Substitutions in a nanobody against a Morganellaceae GGDEF domain-containing protein

The target was a GGDEF domain-containing protein from Morganellaceae.

Target sequence: MLLEDRFEQLKRHLNRNKSNQESTFNIVFIDLNNFKIINDTHGHAFGDKSRISFAKALHESIREEDTASRISGDEFVLLLEQQDHPLDVSLFFERLDKNVARQLKENNCPIKLEYSFGLATYPNDGESLKSLLHVADNRMYDMKKQPKQ

Starting nanobody, numbered sequentially along the chain: QVQLQESGGGLVQPGGSLRLSCAASGRTGRTYDTGWFRQAPGKGREFVASIFELLGSTDYTDSVKGRFTISRDNAKNTMYLQMNNLKPEDTATYYCARATRIIDETRPENYDHWGQGTQVTVSS

A model of the two together, with the target as the first chain:
């Protein structure tokens, strides 16, 4: 099922359920940092194992009602339901970080695999999938653009 | 990094058709938005059409809707603009462009990479 179809299904579900607790959901755009360097340093087979480990960690970290879609080799989009509080978002990423570390260890990939993310909230940050992805991408990019280090 | 090369321009009579190609070569990074722009003499670059690569969705400026079709061949890393029922006002230099970020696709300043352009002339 295409990401766009899942997004529209979720919009319809939330609109039908007119509850204040269920009127929002989050789009998360995730990009694996420095993945070309990993491939160049350790080879493509190692890079593939690292991506598989991350994908497994993502799936372990989301709930049944959530959606994770892989967009390319190192890019992911999540649809996360019922995350109305900042603490819920931070708990998700804490869980993801733990699961990534465990999956890398289990797959004999002893590296620190880092990622960047941006989050946008339907409908406050936009009502179309592209506009929400635009906001999420900007927030992810702003997170990467740090003062000269 | 990426290099873009347009081709397929030329002289055509009103009502005719052309297909423009935009071939990408070199280091191809992530591309989220790909578009066609055109520039007539004495004017700025005007948005024509785009593909939002993540979703495959397309957008067109009003004056070309129903006449122009943007498409992509992933195997050849090439984008196309099929231009049908061409009019004299379509005369311009056509440029393809790519963005490595998710952008407002109608604004030329948001694109990171540009081709060199191909001339389309529609006259009798």
């Amino acid at each position: 099922m295409l990401l766009e179809d899942r997004f529209e299904q979720l919009k319809r579900h939330l609109n039908r359920n007119k509850s204040n607790q269920e009127s929002t959901f989050n789009i998360v755009f995730i990009d694996l940092n420095n993945f070309k360097i990993i491939n160049d340093t350790h080879g493509h087979a190692f890079g593939d194992k690292s991506r598989i480990s991350f994908a497994k960690a993502l799936h372990e970290s989301i709930r049944e009602e959530d959606t994770a879609s892989r967009i390319s080799g190192d890019e992911f989009v999540l649809l996360l339901e019922q995350q109305d509080h900042p603490l819920d978002v931070s708990l998700f990423f804490e869980r993801l970080d733990k699961n990534v570390a465990r999956q890398l260890k289990e797959n004999n990939c002893p590296i620190k695999l880092e990622y960047s993310f941006g989050l946008a909230t339907y409908p406050n940050d936009g009502e179309s999938l592209k506009s929400l992805l635009h906001v999420a991408d900007n927030r992810m990019y702003d997170m990467k653009k740090q003062p000269k280090q | 990094q990426v290099q873009l090369q347009e081709s397929g321009g030329g002289l055509v009579q009103p009502g005719g058709s052309l297909r423009l190609s935009c071939a990408a070569s070199g280091r191809t990074g992530r591309t989220y938005d790909t578009g066609w722009f055109r520039q007539a003499p004495g004017k700025g670059r005007e948005f024509v059409a785009s593909i939002f690569e993540l979703l495959g969705s397309t957008d067109y400026t009003d004056s070309v809707k129903g006449r122009f079709t943007i498409s992509r061949d992933n195997a050849k890393n090439t984008m196309y603009l099929q231009m049908n029922n061409l009019k004299p006002e379509d005369t311009a230099t056509y440029y393809c462009a790519r963005a490595t970020r998710i952008i407002d696709e109608t604004r030329p300043e948001n694109y990171d990479h540009w081709g060199q352009g191909t001339q389309v002339t529609v006259s009798s």

All structures and outcomes here are computed predictions, untested by experiment.

Mutant 1. Arginine 27 in the binder's CDR1, which had no lasting contact with the target, was changed to alanine. Engagement with the target was predicted to remain steady. Ala27 made no lasting contact either, so this side chain probably contributed little. The starting design remained the parent.

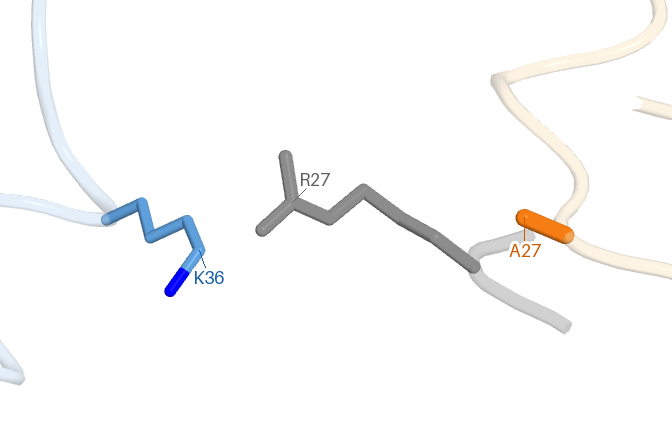
Arginine 27 to alanine beside target Lys36, with the old side chain gray, the new one orange and target residues blue. Dashes in these pictures mark polar contacts in a single prediction; a bond that most other predictions lack is treated as absent in the text.

Mutant 2. Tyrosine 32 in CDR1 was changed to lysine. The tyrosine had rested against target Phe29 and Glu75 and hydrogen-bonded to the latter. The predicted verdict was a gain. Lys32 gave up the packing but formed a salt bridge with Glu75, suggesting that a positive charge suited this acidic spot better than a ring. This mutant became the parent.

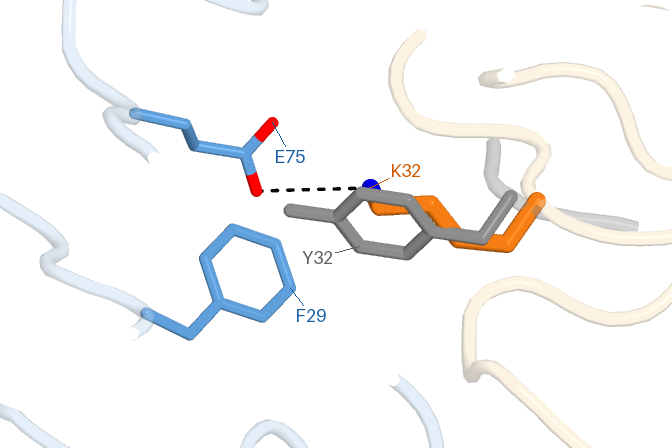
Tyrosine 32 to lysine, with target Phe29 and Glu75.

Mutant 3. Glutamate 105 in CDR3, salt-bridged to target Lys130, was shortened to aspartate. Predicted affinity stayed at the parent's level. Asp105 kept the bridge, although binder Ile103 lost a backbone hydrogen bond to Lys130. Either acid apparently served, and the substitution was not kept.

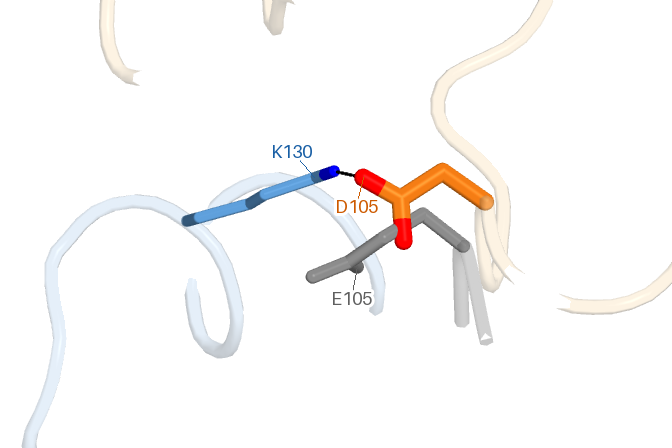
Glutamate 105 to aspartate, with target Lys130.

Mutant 4. Aspartate 33 in CDR1, also paired with target Lys130, was changed to asparagine. Computed affinity turned out about the same. Asn33 had no stable contact, and the backbone hydrogen bonds from binder Ile102 to target His134 and from Ile103 to Lys130 disappeared. Binder Leu55 gained packing against Lys130, which may have compensated. The parent was retained.

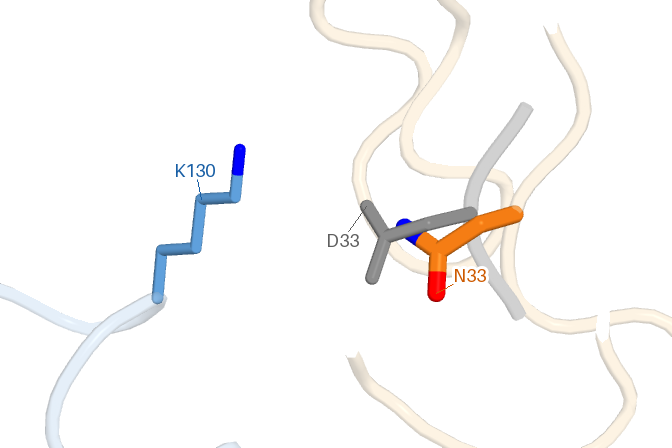
Aspartate 33 to asparagine, with target Lys130.

Mutant 5. Isoleucine 102 in CDR3 was changed to histidine. It had nestled against target Phe29, Lys130, Leu133, His134 and Asp137, with its backbone hydrogen-bonded to the last two. The bottom line was far poorer predicted binding. No reliable complex emerged, possibly because a polar ring fitted badly in this partly hydrophobic site. The mutant was discarded.

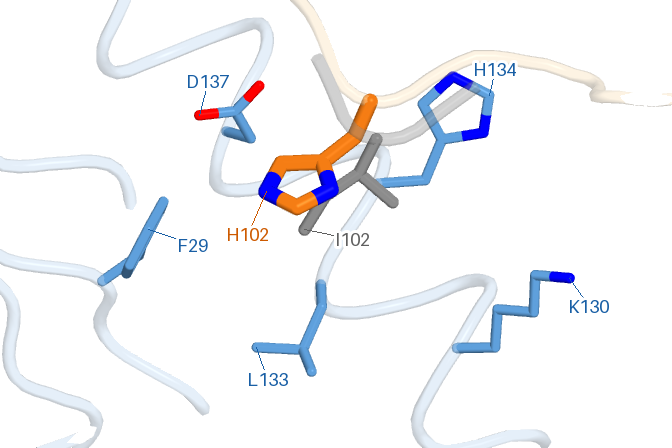
Isoleucine 102 to histidine, with target Phe29, Lys130, Leu133, His134 and Asp137.

Mutant 6. Arginine 101 in CDR3 was changed to isoleucine. The arginine had made a salt bridge with target Asp137, a hydrogen bond with Asn138 and packing contact with Tyr141. The binder was predicted to be much less able to bind, and its placement became uncertain. A short hydrocarbon side chain could supply neither polar interaction, which probably explained the loss. Arg101 stayed.

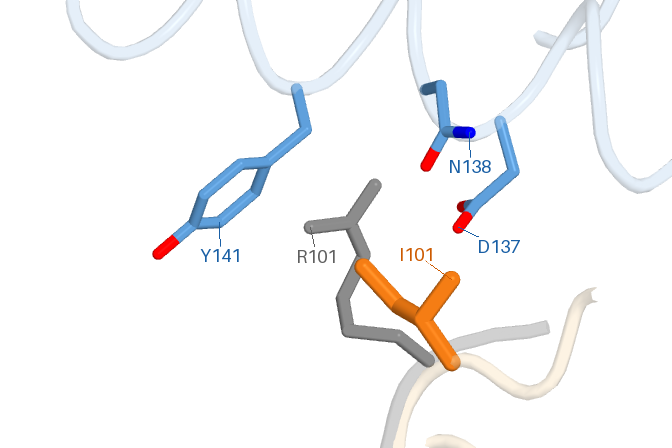
Arginine 101 to isoleucine, overlaid on the parent's pose, with target Asp137, Asn138 and Tyr141.

Mutant 7. Isoleucine 102, seated between target Phe29 and the helix carrying Leu133 and Asp137, was changed to glutamate. Predicted engagement faded sharply, leaving no trustworthy pose. A carboxylate would have been costly to bury there, particularly beside the negative Asp137. The parent was unchanged.

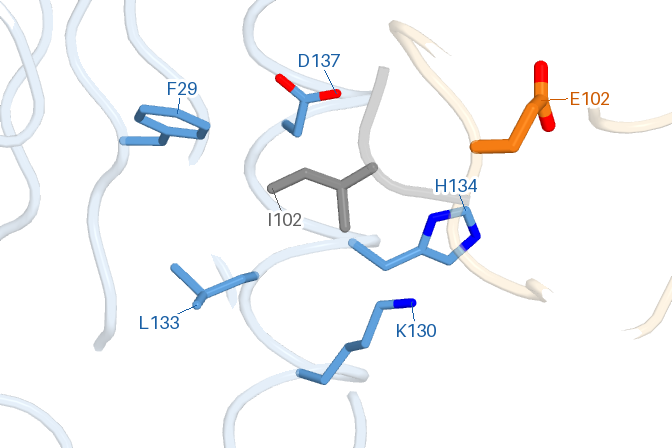
Isoleucine 102 to glutamate, overlaid on the parent's pose, with target Phe29, Lys130, Leu133, His134 and Asp137.

Mutant 8. Arginine 27 was changed to alanine and aspartate 33 to glutamate. The arginine had no regular partner, while the aspartate bridged to target Lys130. The computed verdict was a gain. Ala27 remained out of contact, Glu33 kept the bridge, and binder Ile103 lost its backbone hydrogen bond to Lys130. Since Ala27 alone had been neutral on the starting design, the longer acid was the likelier contributor, but it was never tested alone and the contacts showed no clear cause. Both substitutions entered the new parent.

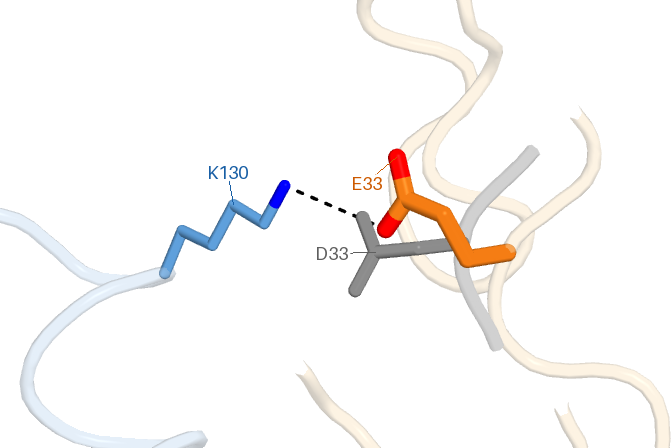
Aspartate 33 to glutamate, with target Lys130.

Mutant 9. In CDR3, isoleucine 102 was changed to valine and isoleucine 103 to tyrosine. The first had lain against target Phe29, Leu133, His134 and Asp137, whereas the second only grazed Lys130 and His134. Predicted affinity fell far below the parent's. Val102 held the helix contacts but no longer reached Phe29, and Tyr103 leaned on His134. Either a less well filled site or the added bulk next door could have been responsible. Neither substitution was kept.

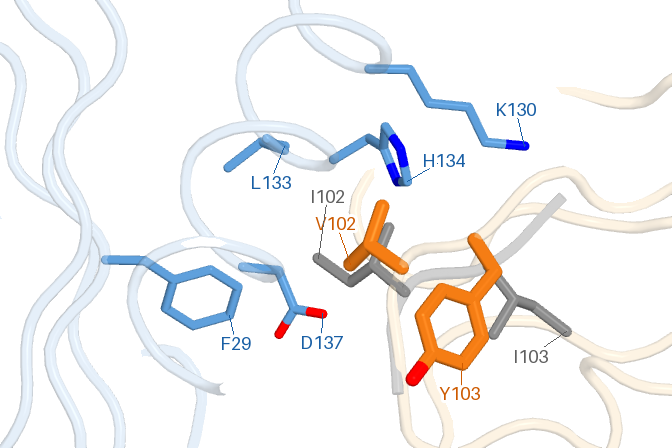
Isoleucine 102 to valine and isoleucine 103 to tyrosine, with target Phe29, Lys130, Leu133, His134 and Asp137.

Mutant 10. Glutamate 33 was changed to serine and arginine 101 to glycine. The glutamate had paired with target Lys130, and the arginine with Asp137, Asn138 and Tyr141. Modelled affinity turned out much lower, with no dependable binding position. Two salt bridges were removed together. Mutants 4 and 6 pointed toward the arginine as the greater loss, although this pair could not separate them. The parent stood.

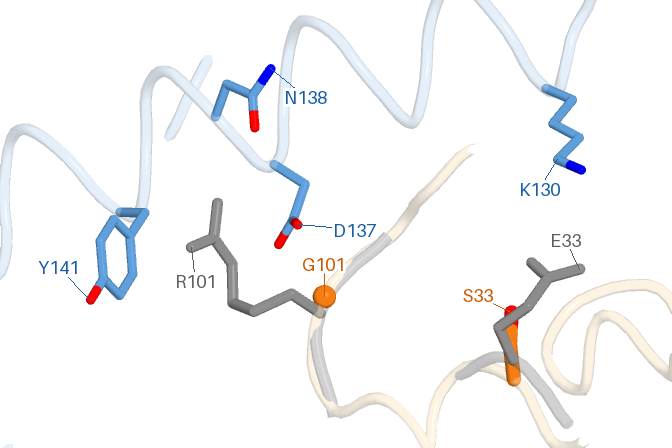
Arginine 101 to glycine and glutamate 33 to serine, with target Lys130, Asp137, Asn138 and Tyr141.

Mutant 11. Isoleucine 102, still against target Phe29, Leu133, His134 and Asp137, was changed to glutamate in the current parent. The result was far poorer predicted binding, again without a credible complex. The CDR1 changes had apparently done nothing to make a charge tolerable here, and the mutant was dropped.

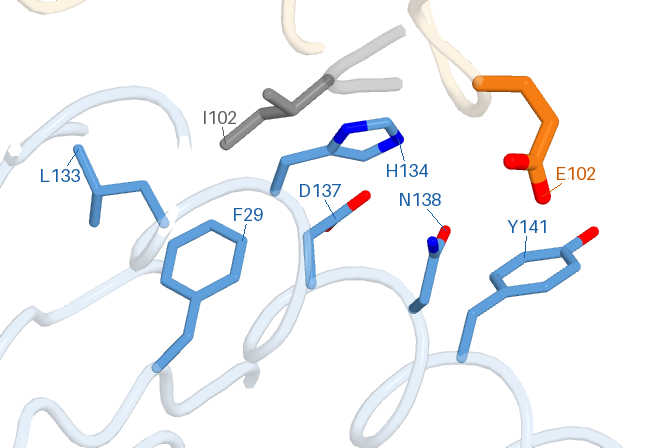
Isoleucine 102 to glutamate, overlaid on the parent's pose, with target Phe29, Leu133, His134, Asp137, Asn138 and Tyr141.

Mutant 12. Phenylalanine 52 in CDR2, which covered target Lys130 and Leu133, was changed to leucine. This was predicted to leave the binder less able to bind. Leu52 touched only Lys130. Binder Leu54 picked up Leu133 and Ile103 regained its backbone hydrogen bond to Lys130, but these seemingly did not replace the broad aromatic face. Phe52 was retained.

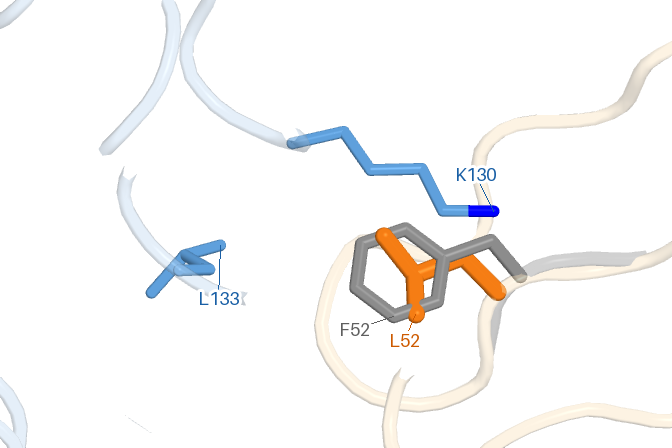
Phenylalanine 52 to leucine, with target Lys130 and Leu133.

Mutant 13. Isoleucine 102 was changed to alanine, trimming the side chain that met target Phe29, Leu133, His134 and Asp137. Engagement was expected to weaken greatly, and the binder could not be placed with confidence. Alanine added neither charge nor polarity, so the site probably needed hydrophobic volume as well. The parent was kept.

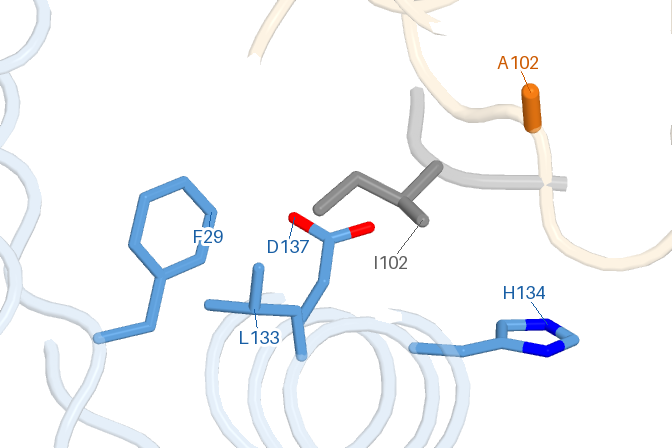
Isoleucine 102 to alanine, overlaid on the parent's pose, with target Phe29, Leu133, His134 and Asp137.

Mutant 14. Isoleucine 102, with those same target neighbors, was changed to glutamine. The predicted verdict was a large loss, with no well-defined pose. Glutamine offered bulk without charge, suggesting that polarity or an unsuitable shape was enough to spoil the fit. Ile102 stayed.

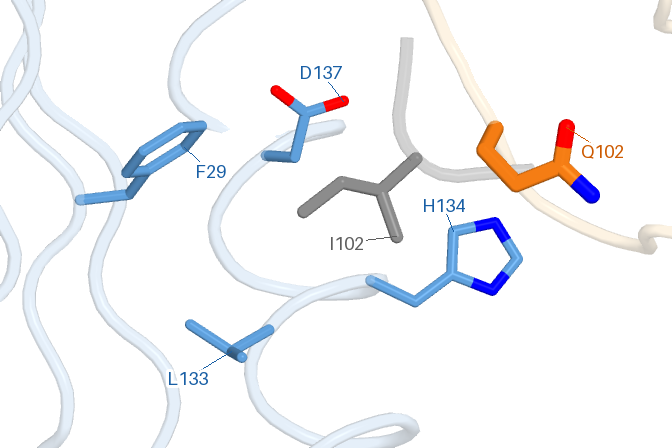
Isoleucine 102 to glutamine, overlaid on the parent's pose, with target Phe29, Leu133, His134 and Asp137.

Mutant 15. In CDR2, phenylalanine 52 was changed to tyrosine and leucine 54 to glycine. The ring had covered target Lys130 and Leu133, and the leucine had met Ile71. Against the parent, computed affinity dropped steeply. Tyr52 preserved both contacts, while Gly54 hardly reached Ile71. Binder Ile102 gained packing and Ile103 a backbone hydrogen bond, both with Lys130. Lost hydrophobic cover over Ile71 was a plausible cause, but the added hydroxyl could not be excluded. Both substitutions were dropped.

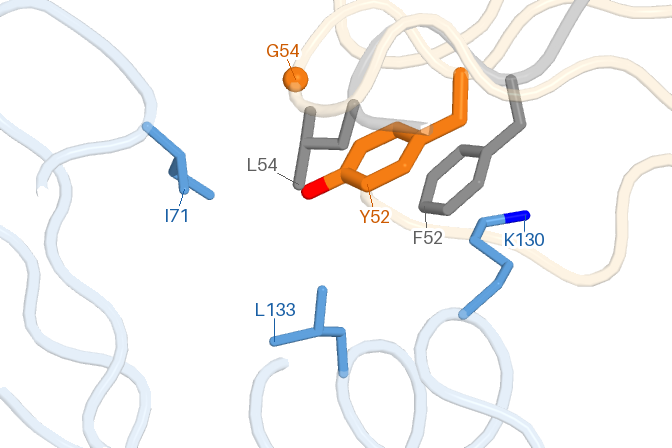
Phenylalanine 52 to tyrosine and leucine 54 to glycine, with target Ile71, Lys130 and Leu133.

Mutant 16. Lysine 32, salt-bridged to target Glu75, was changed to phenylalanine. Predicted affinity turned out lower. Phe32 settled against target Phe29 but made no bridge. Binder Arg30 also lost its bridges to target Asp31 and Asp74, along with a like-charge approach to Lys144. Together with mutant 2, this suggested that charge pairing was worth more here than aromatic packing. Lys32 remained.

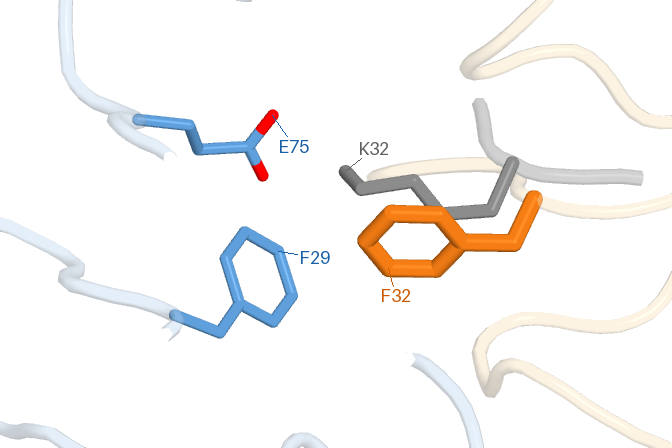
Lysine 32 to phenylalanine, with target Phe29 and Glu75.

Mutant 17. Leucine 55 in CDR2 and isoleucine 102 in CDR3 were both changed to asparagine. The leucine had touched target Leu129, and the isoleucine Phe29, Leu133, His134 and Asp137. The bottom line was much poorer modelled binding. Asn55 traded Leu129 for packing and a hydrogen bond with target Glu4. Asn102 hydrogen-bonded to Asp137 and kept Leu133, but lost Phe29 and His134. Binder Leu54 took up Leu129, and Arg30 moved away from target Lys144. The new hydrogen bonds apparently did not repay the lost hydrophobic contact, though neither substitution was isolated. The parent was retained.

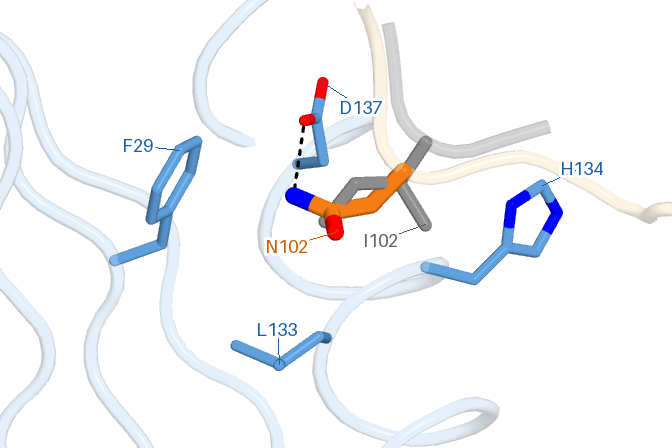
Isoleucine 102 to asparagine, with target Phe29, Leu133, His134 and Asp137.

Mutant 18. Glutamate 105, bridged to target Lys130, was changed to aspartate, this time alongside Ala27 and Glu33. The binder was predicted to be better able to bind. Asp105 itself made no lasting contact, but binder Arg101 gained a hydrogen bond to the backbone of target Asp137, and binder Asp104 came to rest on His134. The benefit may have come indirectly, from CDR3 settling differently while Glu33 held Lys130. The same substitution had been neutral in mutant 3, so its value appeared to depend on the background. It was carried forward.

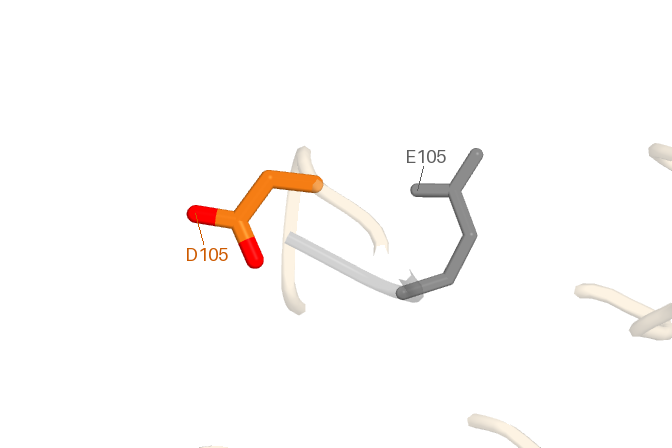
Glutamate 105 to aspartate, with the parent overlaid on the new pose and no target residue near enough to draw.

Mutant 18 was the best design overall, carrying Ala27, Lys32, Glu33 and Asp105. It was predicted to bind far better than the starting nanobody, although its modelled interface was only moderately certain.

Final sequence: QVQLQESGGGLVQPGGSLRLSCAASGATGRTKETGWFRQAPGKGREFVASIFELLGSTDYTDSVKGRFTISRDNAKNTMYLQMNNLKPEDTATYYCARATRIIDDTRPENYDHWGQGTQVTVSS

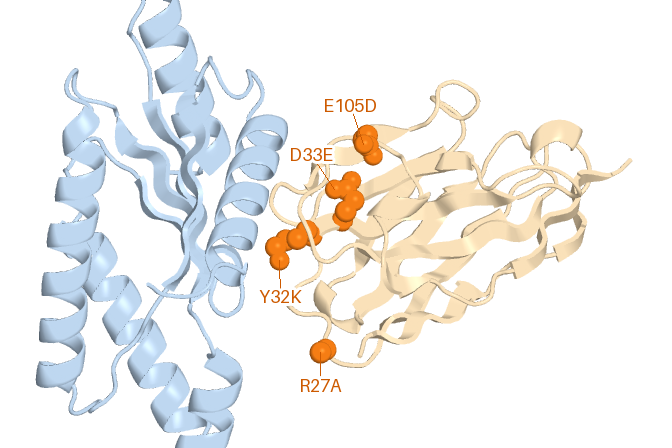
The final complex, with the target pale blue, the binder pale orange and the side chains that differ from the start as orange spheres.

The predictions favored a hydrophobic center flanked by complementary charges. Binder Ile102, against target Leu133, His134 and Asp137, and binder Arg101, against Asp137 and Tyr141, appeared to carry the interface, since every mutant altering either fared far worse. In CDR2, the predictions favored an aromatic Phe52 over target Lys130 and Leu133. Leu54 and Leu55 covered target Ile71 and Leu129, although they were altered only in double mutants.

Around this center, the target's acidic patch of Asp31, Asp74 and Glu75 was best met by the binder's positive Arg30 and Lys32. Target Lys130 was paired with Glu33 in the best design and did not seem to need a second acid in contact, while binder position 27 needed no long side chain. The predictions argued against small, polar or charged residues at binder position 102, removing the arginine at 101, shrinking the ring at 52, and exchanging the lysine at 32 for an aromatic residue.